# Fitting an antibody to an acidic site on a Moritella RTX protein

A surface rich in carboxylates is awkward to bind. Water solvates these groups well, so a partner that covers them must offer hydrogen bonds or opposite charges in return. The site considered here combines an acidic loop with a lysine and scattered hydrophobic side chains. It belongs to a Moritella viscosa protein classed among the RTX toxins and related calcium-binding proteins, and the sequence may cover just one domain.

Target sequence: MKLNKQKTALALLAVTTLWGCAPTEEEKKQKEEEEKNRPSISLQSVGTITEPVNGATSFPTTVSLSKTAAAKVTVQYAITPLTASGGSDFEVKTGLIEIPAGTLNADIDVTVYGDNVDENDEKFIISLSSPTNANMGNASQVITIMA

Starting antibody Fv: VH: QVQLQQSGADLVRPGASVKLSCTASGFTFTNNYIHWVKQRPEQGLEWIGRIDPKNGSTKYAPKFQDKATLTADTSSNTAYLQLSSLTSEDTAVYYCGRIGRKSSWGQGTTLTVSS VL: DIVMTQSQKLMSTSVGDRVSITCKASQIVVTEVAWYQQKPGQSPKPLIYLASTRHTGVPDRFTGSGSGTDFTLTINNVQSDDLADYFCLQDFNDIYTFGAGTKLELK

Modelled complex:
């Protein structure tokens, strides 16, 4: 954000100092301080799981803040295929995670299915996007279903 | 004992096609992907593609999409790499194998394309 | 395609040294990287999968590290038997790609 606006701003220098919507120096400082003080939001690592013999196994994966926040934190998540087949190997799922003000964690429930036939390890990914009131930390993890 | 036994060295003319074989033992063939890798003389490794012998499903690197065809015969536990419209660029050693946690590789097949 | 870049084509070392071979992915691959060793006339030998997990029978002087885009194979206490070519591989998605390789030789 350093290049194209500079030339326009210089051309209008004397007119725009108090004109329109340009942020004040105080407002810029406040925004910078707010960003420094935001927690980061990350997926905690799981890595690998063993395919169930039959049926399904559900387990939580944890979304964590680096520190508590004064306001509710939200983040979108998606559980999507890489090499594994949605519906047959794991449950494809999306949603919104909410971490209440003053708390550190919330869980995403993940479901894996097994028939214990395929010897290939299969993979799917959990992704975070669009955080509010937090900066993005570790935004994704690959889960390997070990056969 | 896990083994992937590849067909012997082959010498072919430009413009021809060739079919290289890879016979598996020591693991359940239909439950494992078979990958193919190319290595030209004094060069690095290039992933060609893989096949799921259970259902014939394939994936190819874009470079090999119009060059290579992967097939499998579950009755003989044998995977095949067919290469078409051969040129001198196809002169290489070709490996078959499993990649990942259960990685195992065949001994390689040397293909020479020469006029 | 995800490009795997091994910036070091050739590395010279001595027995007993510590060597670090690097590999950089053109996009985030999380931890989905493997390392292979190849000696002249031989098939590639698996060393590491999932960025840091050693294959069975690989000596613990071989360690893998990294996540995201930057990955390292470290060989502690290099032995003469470790002189070979080393390749990284990404297996993040359905289309796999190798790095160009790093040759490790004696000074």
């Amino acid at each position: 954000m350093k290049l194209n606006k500079q030339k326009t701003a210089l051309a209008l220098l004397a007119v725009t100092t108090l004109w329109g919507c340009a942020p004040t120096e105080e407002e810029k400082k406040q925004k910078e301080e707010e960003e420094k003080n935001r927690p980061s939001i990350s997926l905690q690592s799981v890595g690998t799981i063993t395919e169930p013999v039959n049926g399904a196994t559900s387990f939580p994966t944890t979304v964590s803040l680096s520190k508590t926040a004064a306001a509710k934190v939200t983040v979108q998540y998606a559980i999507t295929p890489l090499t594994a087949s949605g519906g047959s190997d794991f449950e494809v799922k999306t949603g919104l995670i909410e971490i209440p003000a003053g708390t550190l964690n919330a869980d995403i429930d993940v479901t894996v299915y097994g028939d214990n036939v395929d010897e290939n390890d299969e993979k799917f990914i959990i992704s975070l996007s669009s955080p509010t009131n937090a900066n993005m930390g570790n935004a994704s993890q690959v889960i390997t279903i070990m056969a | 004992q896990v083994q992937l036994q590849q067909s012997g060295a082959d010498l072919v003319r430009p413009g021809a096609s060739v079919k290289l074989s890879c016979t598996a033992s020591g693991f359940t063939f239909t439950n494992n992907y078979i990958h193919w890798v190319k290595q030209r003389p004094e060069q690095g490794l290039e992933w060609i593609g893989r096949i799921d012998p259970k259902n014939g499903s394939t994936k190819y690197a874009p470079k090999f999409q119009d060059k290579a065809t992967l097939t499998a015969d579950t009755s003989s536990n044998t995977a095949y790499l067919q290469l078409s419209s051969l040129t001198s660029e196809d002169t290489a050693v070709y490996y078959c194998g499993r990649i990942g946690r259960k990685s195992s590789w065949g001994q390689g097949t040397t293909l020479t394309v020469s006029s | 395609d995800i490009v795997m870049t091994q910036s070091q084509k050739l590395m010279s070392t001595s027995v007993g040294d510590r060597v670090s071979i690097t590999c950089k992915a053109s996009q985030i691959v999380v931890t989905e990287v493997a390392w292979y060793q190849q000696k002249p006339g031989q098939s590639p030998k698996p060393l590491i999968y999932l960025a840091s997990t050693r294959h069975t029978g690989v000596p613990d002087r071989f360690t893998g590290s990294g996540s995201g885009t930057d990955f390292t194979l470290t060989i502690n206490n290099v032995q003469s038997d470790d002189l070979a070519d080393y390749f990284c591989l990404q297996d993040f998605n359905d289309i796999y790609t190798f790095g160009a390789g790093t040759k490790l030789e004696l000074k």

Every structure and binding outcome here is computed, and none is measured. Numbering runs sequentially along each chain and follows no antibody scheme. Antibody residues are marked VH or VL, and each mutant is compared with the parent sequence, the best design up to that point.

## Mutant 1

Changing VL glutamate 32 to aspartate makes binding less likely, by the model. The mutation keeps the negative charge in CDR-L1 but shortens its reach. Neither the starting antibody nor this mutant is placed reliably on the target, so no particular contact can be blamed.

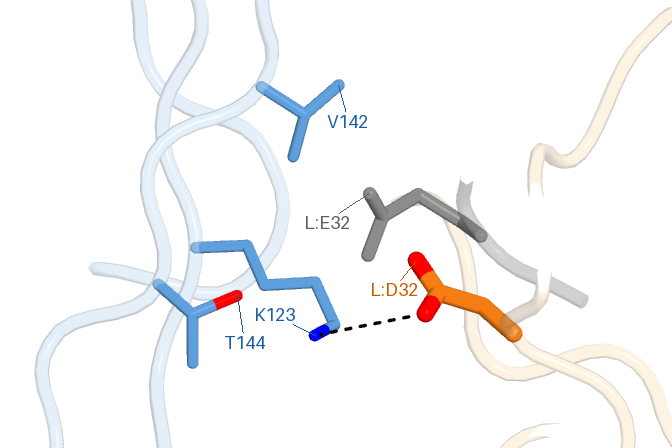
VL glutamate 32 to aspartate, with the old side chain in gray, the new one in orange and target Lys123, Val142 and Thr144 in blue. Here and below, any dashes link polar atoms that lie close in one sampled model; the description keeps to bonds found in a majority of the models.

## Mutant 2

VH arginine 98 to tryptophan, in CDR-H3, lowers the predicted chance of binding. A flexible cation gives way to a bulky aromatic ring, but with the binding geometry unresolved, the cause remains open.

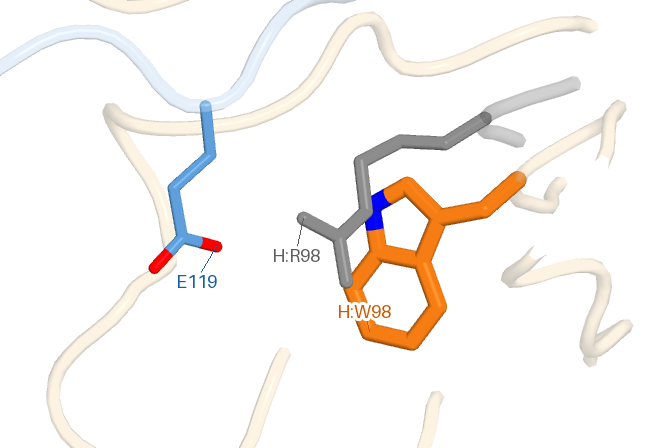
VH arginine 98 to tryptophan, shown with target Glu119.

## Mutant 3

With VH arginine 101 to lysine, the model finds the antibody less likely to bind. This CDR-H3 position stays positive, which hints that arginine's broad guanidinium group matters beyond its charge. There is no dependable complex in which to check that idea.

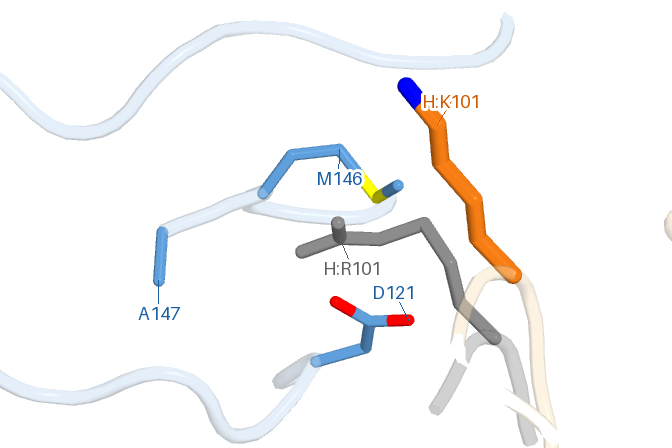
VH arginine 101 to lysine, shown with target Asp121, Met146 and Ala147.

## Mutant 4

VL glutamate 32 to valine leaves the antibody a less likely binder in the prediction. A small, branched hydrocarbon replaces the acid, and the antibody's placement remains too uncertain to read contacts from.

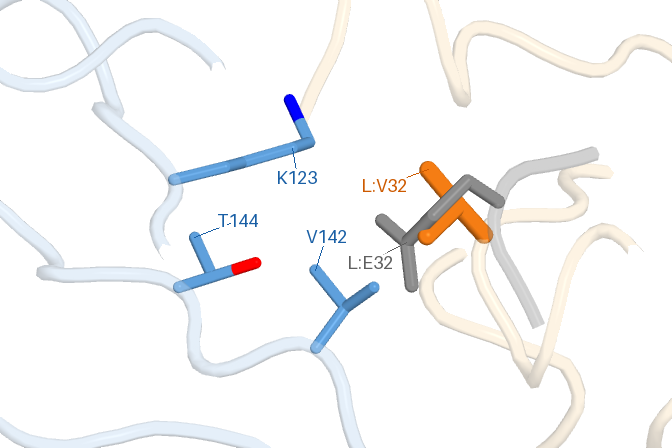
VL glutamate 32 to valine, shown with target Lys123, Val142 and Thr144.

## Mutant 5

Reversing the charge, with VL glutamate 32 to lysine, also reduces the modelled likelihood of binding. Again no trustworthy arrangement emerges. Since a shorter acid, a hydrophobe and a base all fall behind glutamate, both length and charge may matter here. The starting antibody remains the parent sequence.

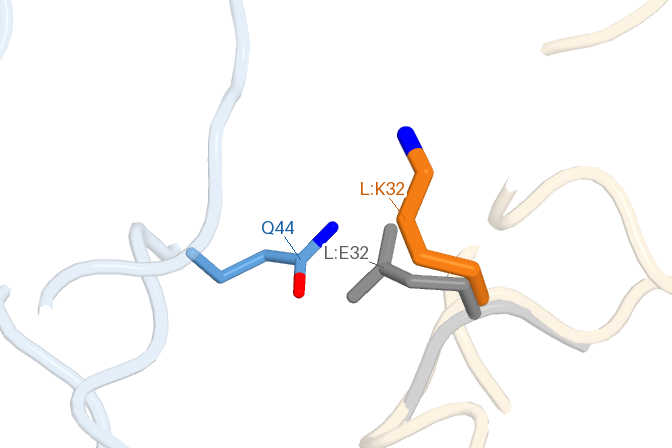
VL glutamate 32 to lysine, shown with target Gln44 and with the old antibody superimposed on the new pose.

## Mutant 6

VH asparagine 31 to arginine and VL aspartate 94 to phenylalanine together make the antibody more likely to bind, by the model. A well-defined complex now appears. In CDR-H1, VH Arg31 hydrogen bonds to the backbone of target Asn116 and Val117 and lies against Val117 and Glu119. Its own backbone bonds to target Asn120 and to the backbone of Glu119. In CDR-L3, VL Phe94 rests on target Thr83.

Adding a cation and removing an anion plausibly suits an acidic site, although neither mutation can be credited alone. Both enter the parent sequence.

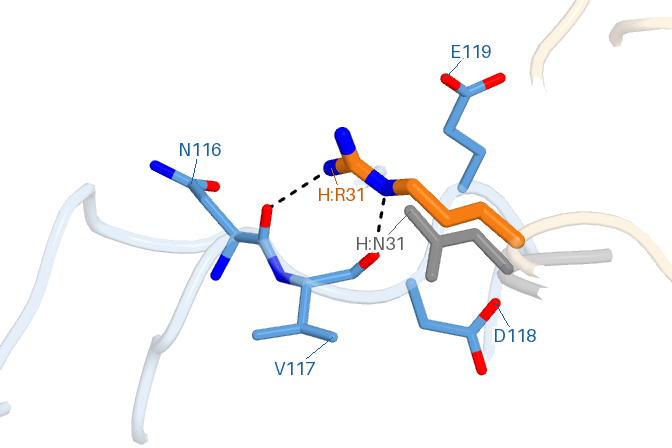
VH asparagine 31 to arginine, shown with target Asn116, Val117, Asp118 and Glu119.

## Mutant 7

On changing VH glycine 100 to threonine, the modelled interface improves greatly. The contacts do not explain this: neither residue engages the target consistently, and VL Val30 even loses its packing against target Gln141. Threonine allows fewer backbone conformations than glycine, so it may steady CDR-H3 in a useful shape. The mutation is carried forward.

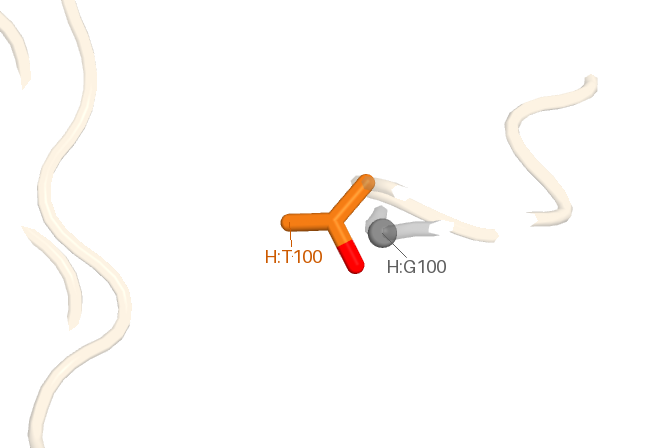
VH glycine 100 to threonine, with no target residue near enough to be drawn.

## Mutant 8

Pairing VH lysine 54 to glutamate with VL leucine 50 to tyrosine makes the modelled interface deteriorate sharply. In CDR-H2, VH Lys54 leans on target Val117, which the glutamate only grazes. In CDR-L2, VL Leu50 skims target Thr48, Lys123 and Thr144, whereas the tyrosine presses against those threonines and hydrogen bonds to target Asp121. VL Phe94 also gains packing on target Leu82.

Extra contacts evidently do not guarantee a better prediction. A new negative charge near the acidic loop may be responsible, but the mutations are not tested separately. Both are dropped.

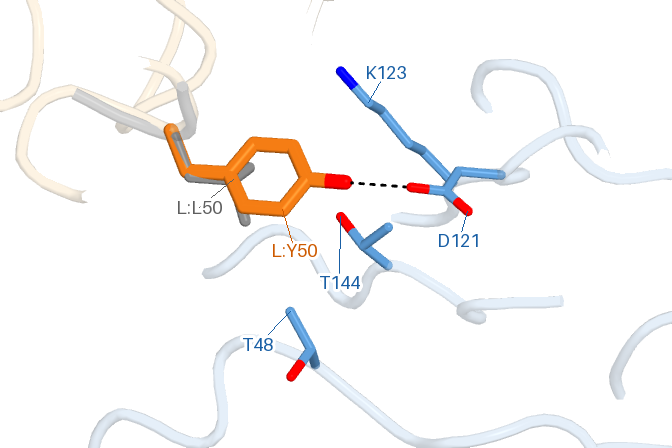
VL leucine 50 to tyrosine, shown with target Thr48, Asp121, Lys123 and Thr144.

## Mutant 9

VL glutamate 32 to glutamine makes binding far less likely, according to the model. In the parent sequence, VL Glu32 forms a salt bridge with target Lys123 and lies against that lysine and Val142. With glutamine, the antibody no longer has a reliable placement.

Glutamine is nearly the same size but neutral, which points to the charge. The earlier substitutions here fit the same inference: this position seems to need an acid long enough to meet the target lysine.

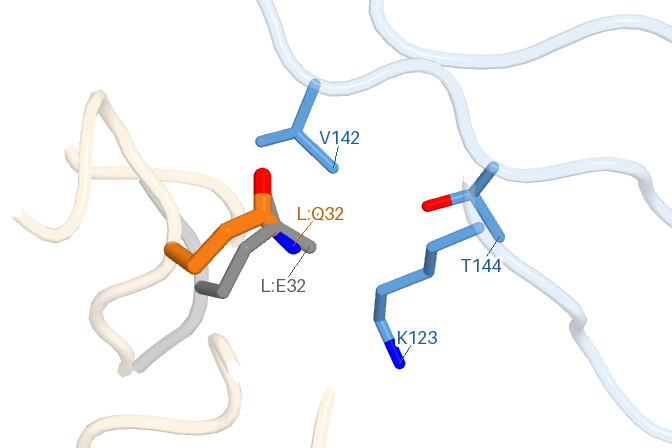
VL glutamate 32 to glutamine, shown with target Lys123, Val142 and Thr144.

## Mutant 10

When VH threonine 28 to leucine accompanies VH arginine 31 to tryptophan, the modelled interface deteriorates. Either residue at VH position 28 merely brushes target Glu119. VH Trp31 preserves much of the arginine's hold on the loop and adds a backbone hydrogen bond to target Asn120, but loses the bond to the backbone of target Asn116. VH Lys54 also stops packing against target Val117.

A flexible cation may suit this loop better than a rigid ring, though the leucine could share the blame. Neither mutation is kept.

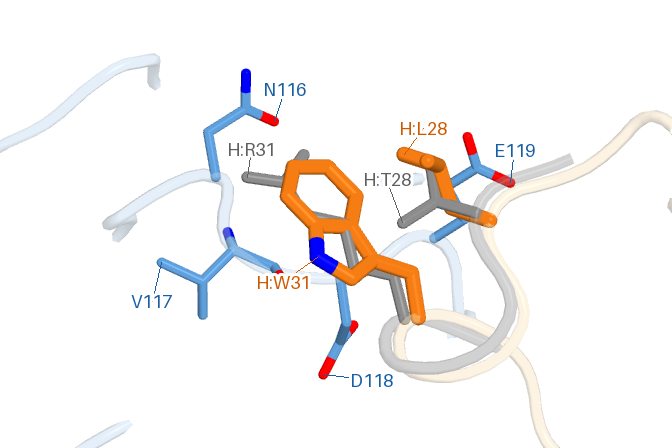
VH arginine 31 to tryptophan and VH threonine 28 to leucine, shown with target Asn116, Val117, Asp118 and Glu119.

## Mutant 11

VH asparagine 32 to tyrosine, combined with VL asparagine 93 to methionine, gives a mutant that is predicted to be less likely to bind. VH position 32 trades a hydrogen bond to target Glu119 for packing. VH Arg31 gains a salt bridge to that glutamate, while VH Lys102 loses both its salt bridge to it and a hydrogen bond to its backbone. VL position 93 goes from a glancing touch on target Thr83 to packing against Leu82.

Disturbing the polar network around target Glu119 is a plausible cost, although the paired changes leave the cause uncertain. The parent sequence stands.

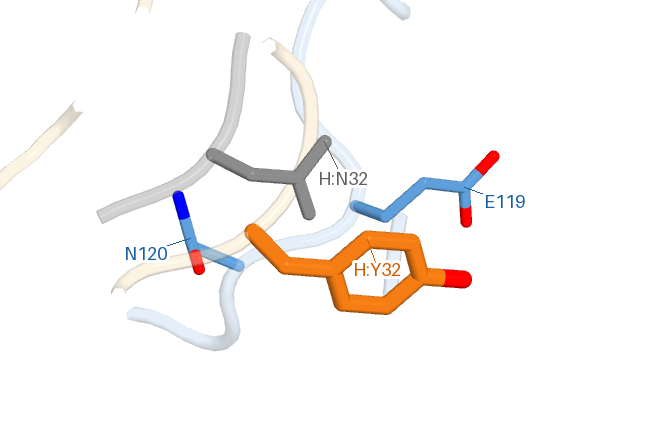
VH asparagine 32 to tyrosine, shown with target Glu119 and Asn120.

## Mutant 12

Mutating VH arginine 101 to threonine worsens the modelled interface. Packing against target Met146 survives, but the salt bridge to target Asp121 becomes a hydrogen bond, and VL Glu32 loses its packing on target Lys123. Lysine also fares worse here, so charge alone is probably insufficient. Arginine, which stays, may supply both the charge and the geometry that the aspartate needs.

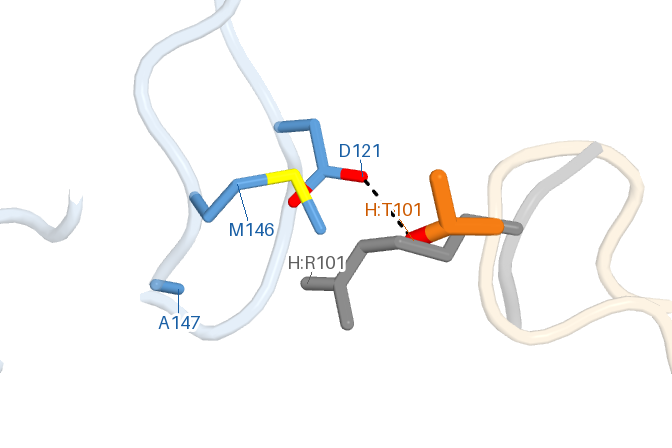
VH arginine 101 to threonine, shown with target Asp121, Met146 and Ala147.

## Mutant 13

With VL valine 30 to tyrosine, the modelled interface improves. The valine packs only against target Val142, whereas the tyrosine extends along target Ser140, Gln141 and Val142 and hydrogen bonds to the serine. Elsewhere, VH Arg31 gains packing on target Asn116.

A broad ring with a polar tip seems well matched to this partly polar strand. The mutation joins the parent sequence.

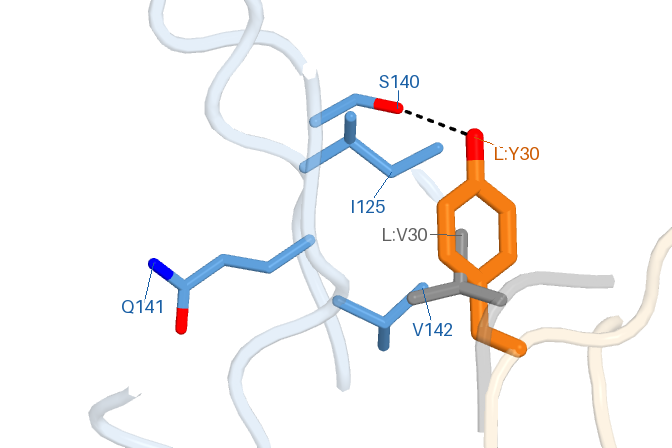
VL valine 30 to tyrosine, shown with target Ile125, Ser140, Gln141 and Val142.

## Mutant 14

VL aspartate 91 to glutamine, in CDR-L3, leaves the antibody much less likely to bind, by the model. Its backbone still hydrogen bonds to target Lys123, but the salt bridge disappears. VH Lys102 also loses its bond to the backbone of target Glu119, and a new salt bridge between VH Lys54 and target Asp118 does not compensate. The target lysine appears to favor an acid here as well, and the aspartate is retained.

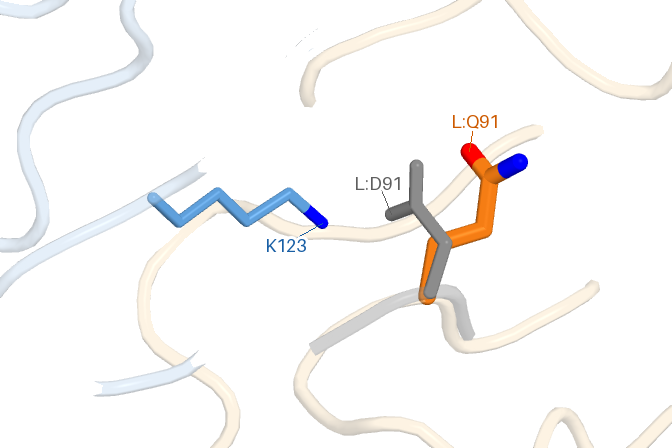
VL aspartate 91 to glutamine, shown with target Lys123.

## Mutant 15

After VH tyrosine 33 to isoleucine and VL aspartate 91 to serine, the predicted likelihood of binding falls steeply. In the parent sequence, VH Tyr33 lies against target Asn120, bonds to it through the backbone and hydrogen bonds to target Glu122, while VL Asp91 pairs with target Lys123. The mutant cannot be placed with confidence.

Losing the acid fits the glutamine result, but the separate cost of losing the tyrosine is unknown. Both mutations are discarded.

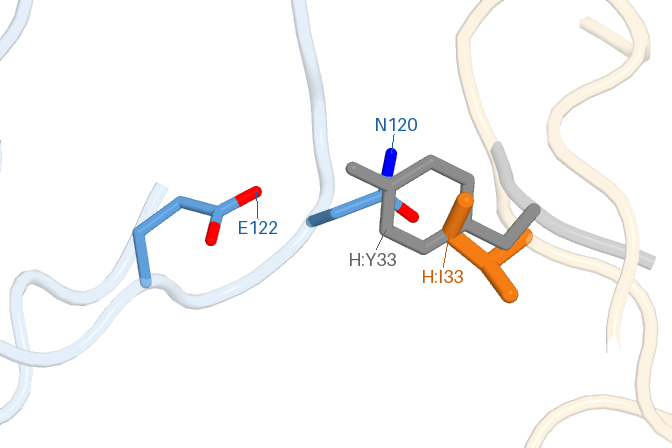
VH tyrosine 33 to isoleucine, shown with target Asn120 and Glu122.

## What this target wants from a binder

The best design is mutant 13, carrying the new residues VH Arg31, VH Thr100, VL Tyr30 and VL Phe94. By the model, it has a confident interface and is far more likely to bind than the starting antibody.

Final sequence: VH: QVQLQQSGADLVRPGASVKLSCTASGFTFTRNYIHWVKQRPEQGLEWIGRIDPKNGSTKYAPKFQDKATLTADTSSNTAYLQLSSLTSEDTAVYYCGRITRKSSWGQGTTLTVSS VL: DIVMTQSQKLMSTSVGDRVSITCKASQIVYTEVAWYQQKPGQSPKPLIYLASTRHTGVPDRFTGSGSGTDFTLTINNVQSDDLADYFCLQDFNFIYTFGAGTKLELK

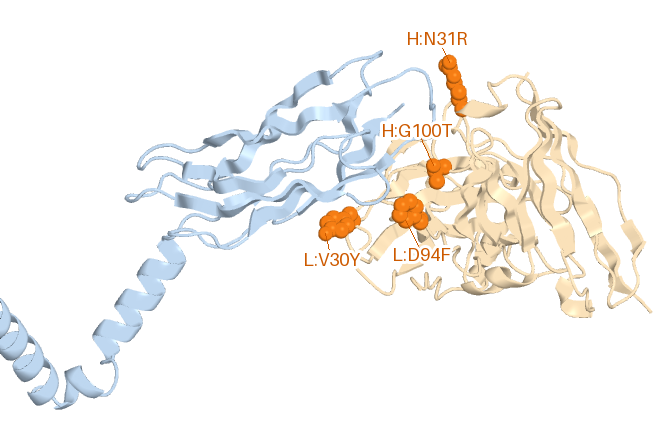
The whole final complex, with the target in pale blue, the antibody in pale orange and side chains that differ from the start as orange spheres.

Along the acidic loop, the predictions favor cations and hydrogen bonding groups. VH Arg31 follows the target backbone, VH Asn32 and VH Lys102 engage target Glu119, VH Arg101 pairs with target Asp121, and VH Tyr33 reaches target Asn120 and Glu122. Threonine is preferred to glycine at VH position 100, perhaps for loop shape.

Around target Lys123, they favor the acids VL Glu32 and VL Asp91. Aromatic rings cover the nearby surface: VL Tyr30 on target Ser140 to Val142, VL Phe92 on target Leu82, Ile125 and Val142, and VL Phe94 on target Thr83. Of these rings, only the tyrosine is tested alone.

The predictions argue against neutralizing either VL acid, shortening VL Glu32, or replacing VH Arg98 or VH Arg101. More tentatively, since the evidence comes from paired mutations, they disfavor an acid at VH position 54 and bulky rings at VH positions 31 and 32.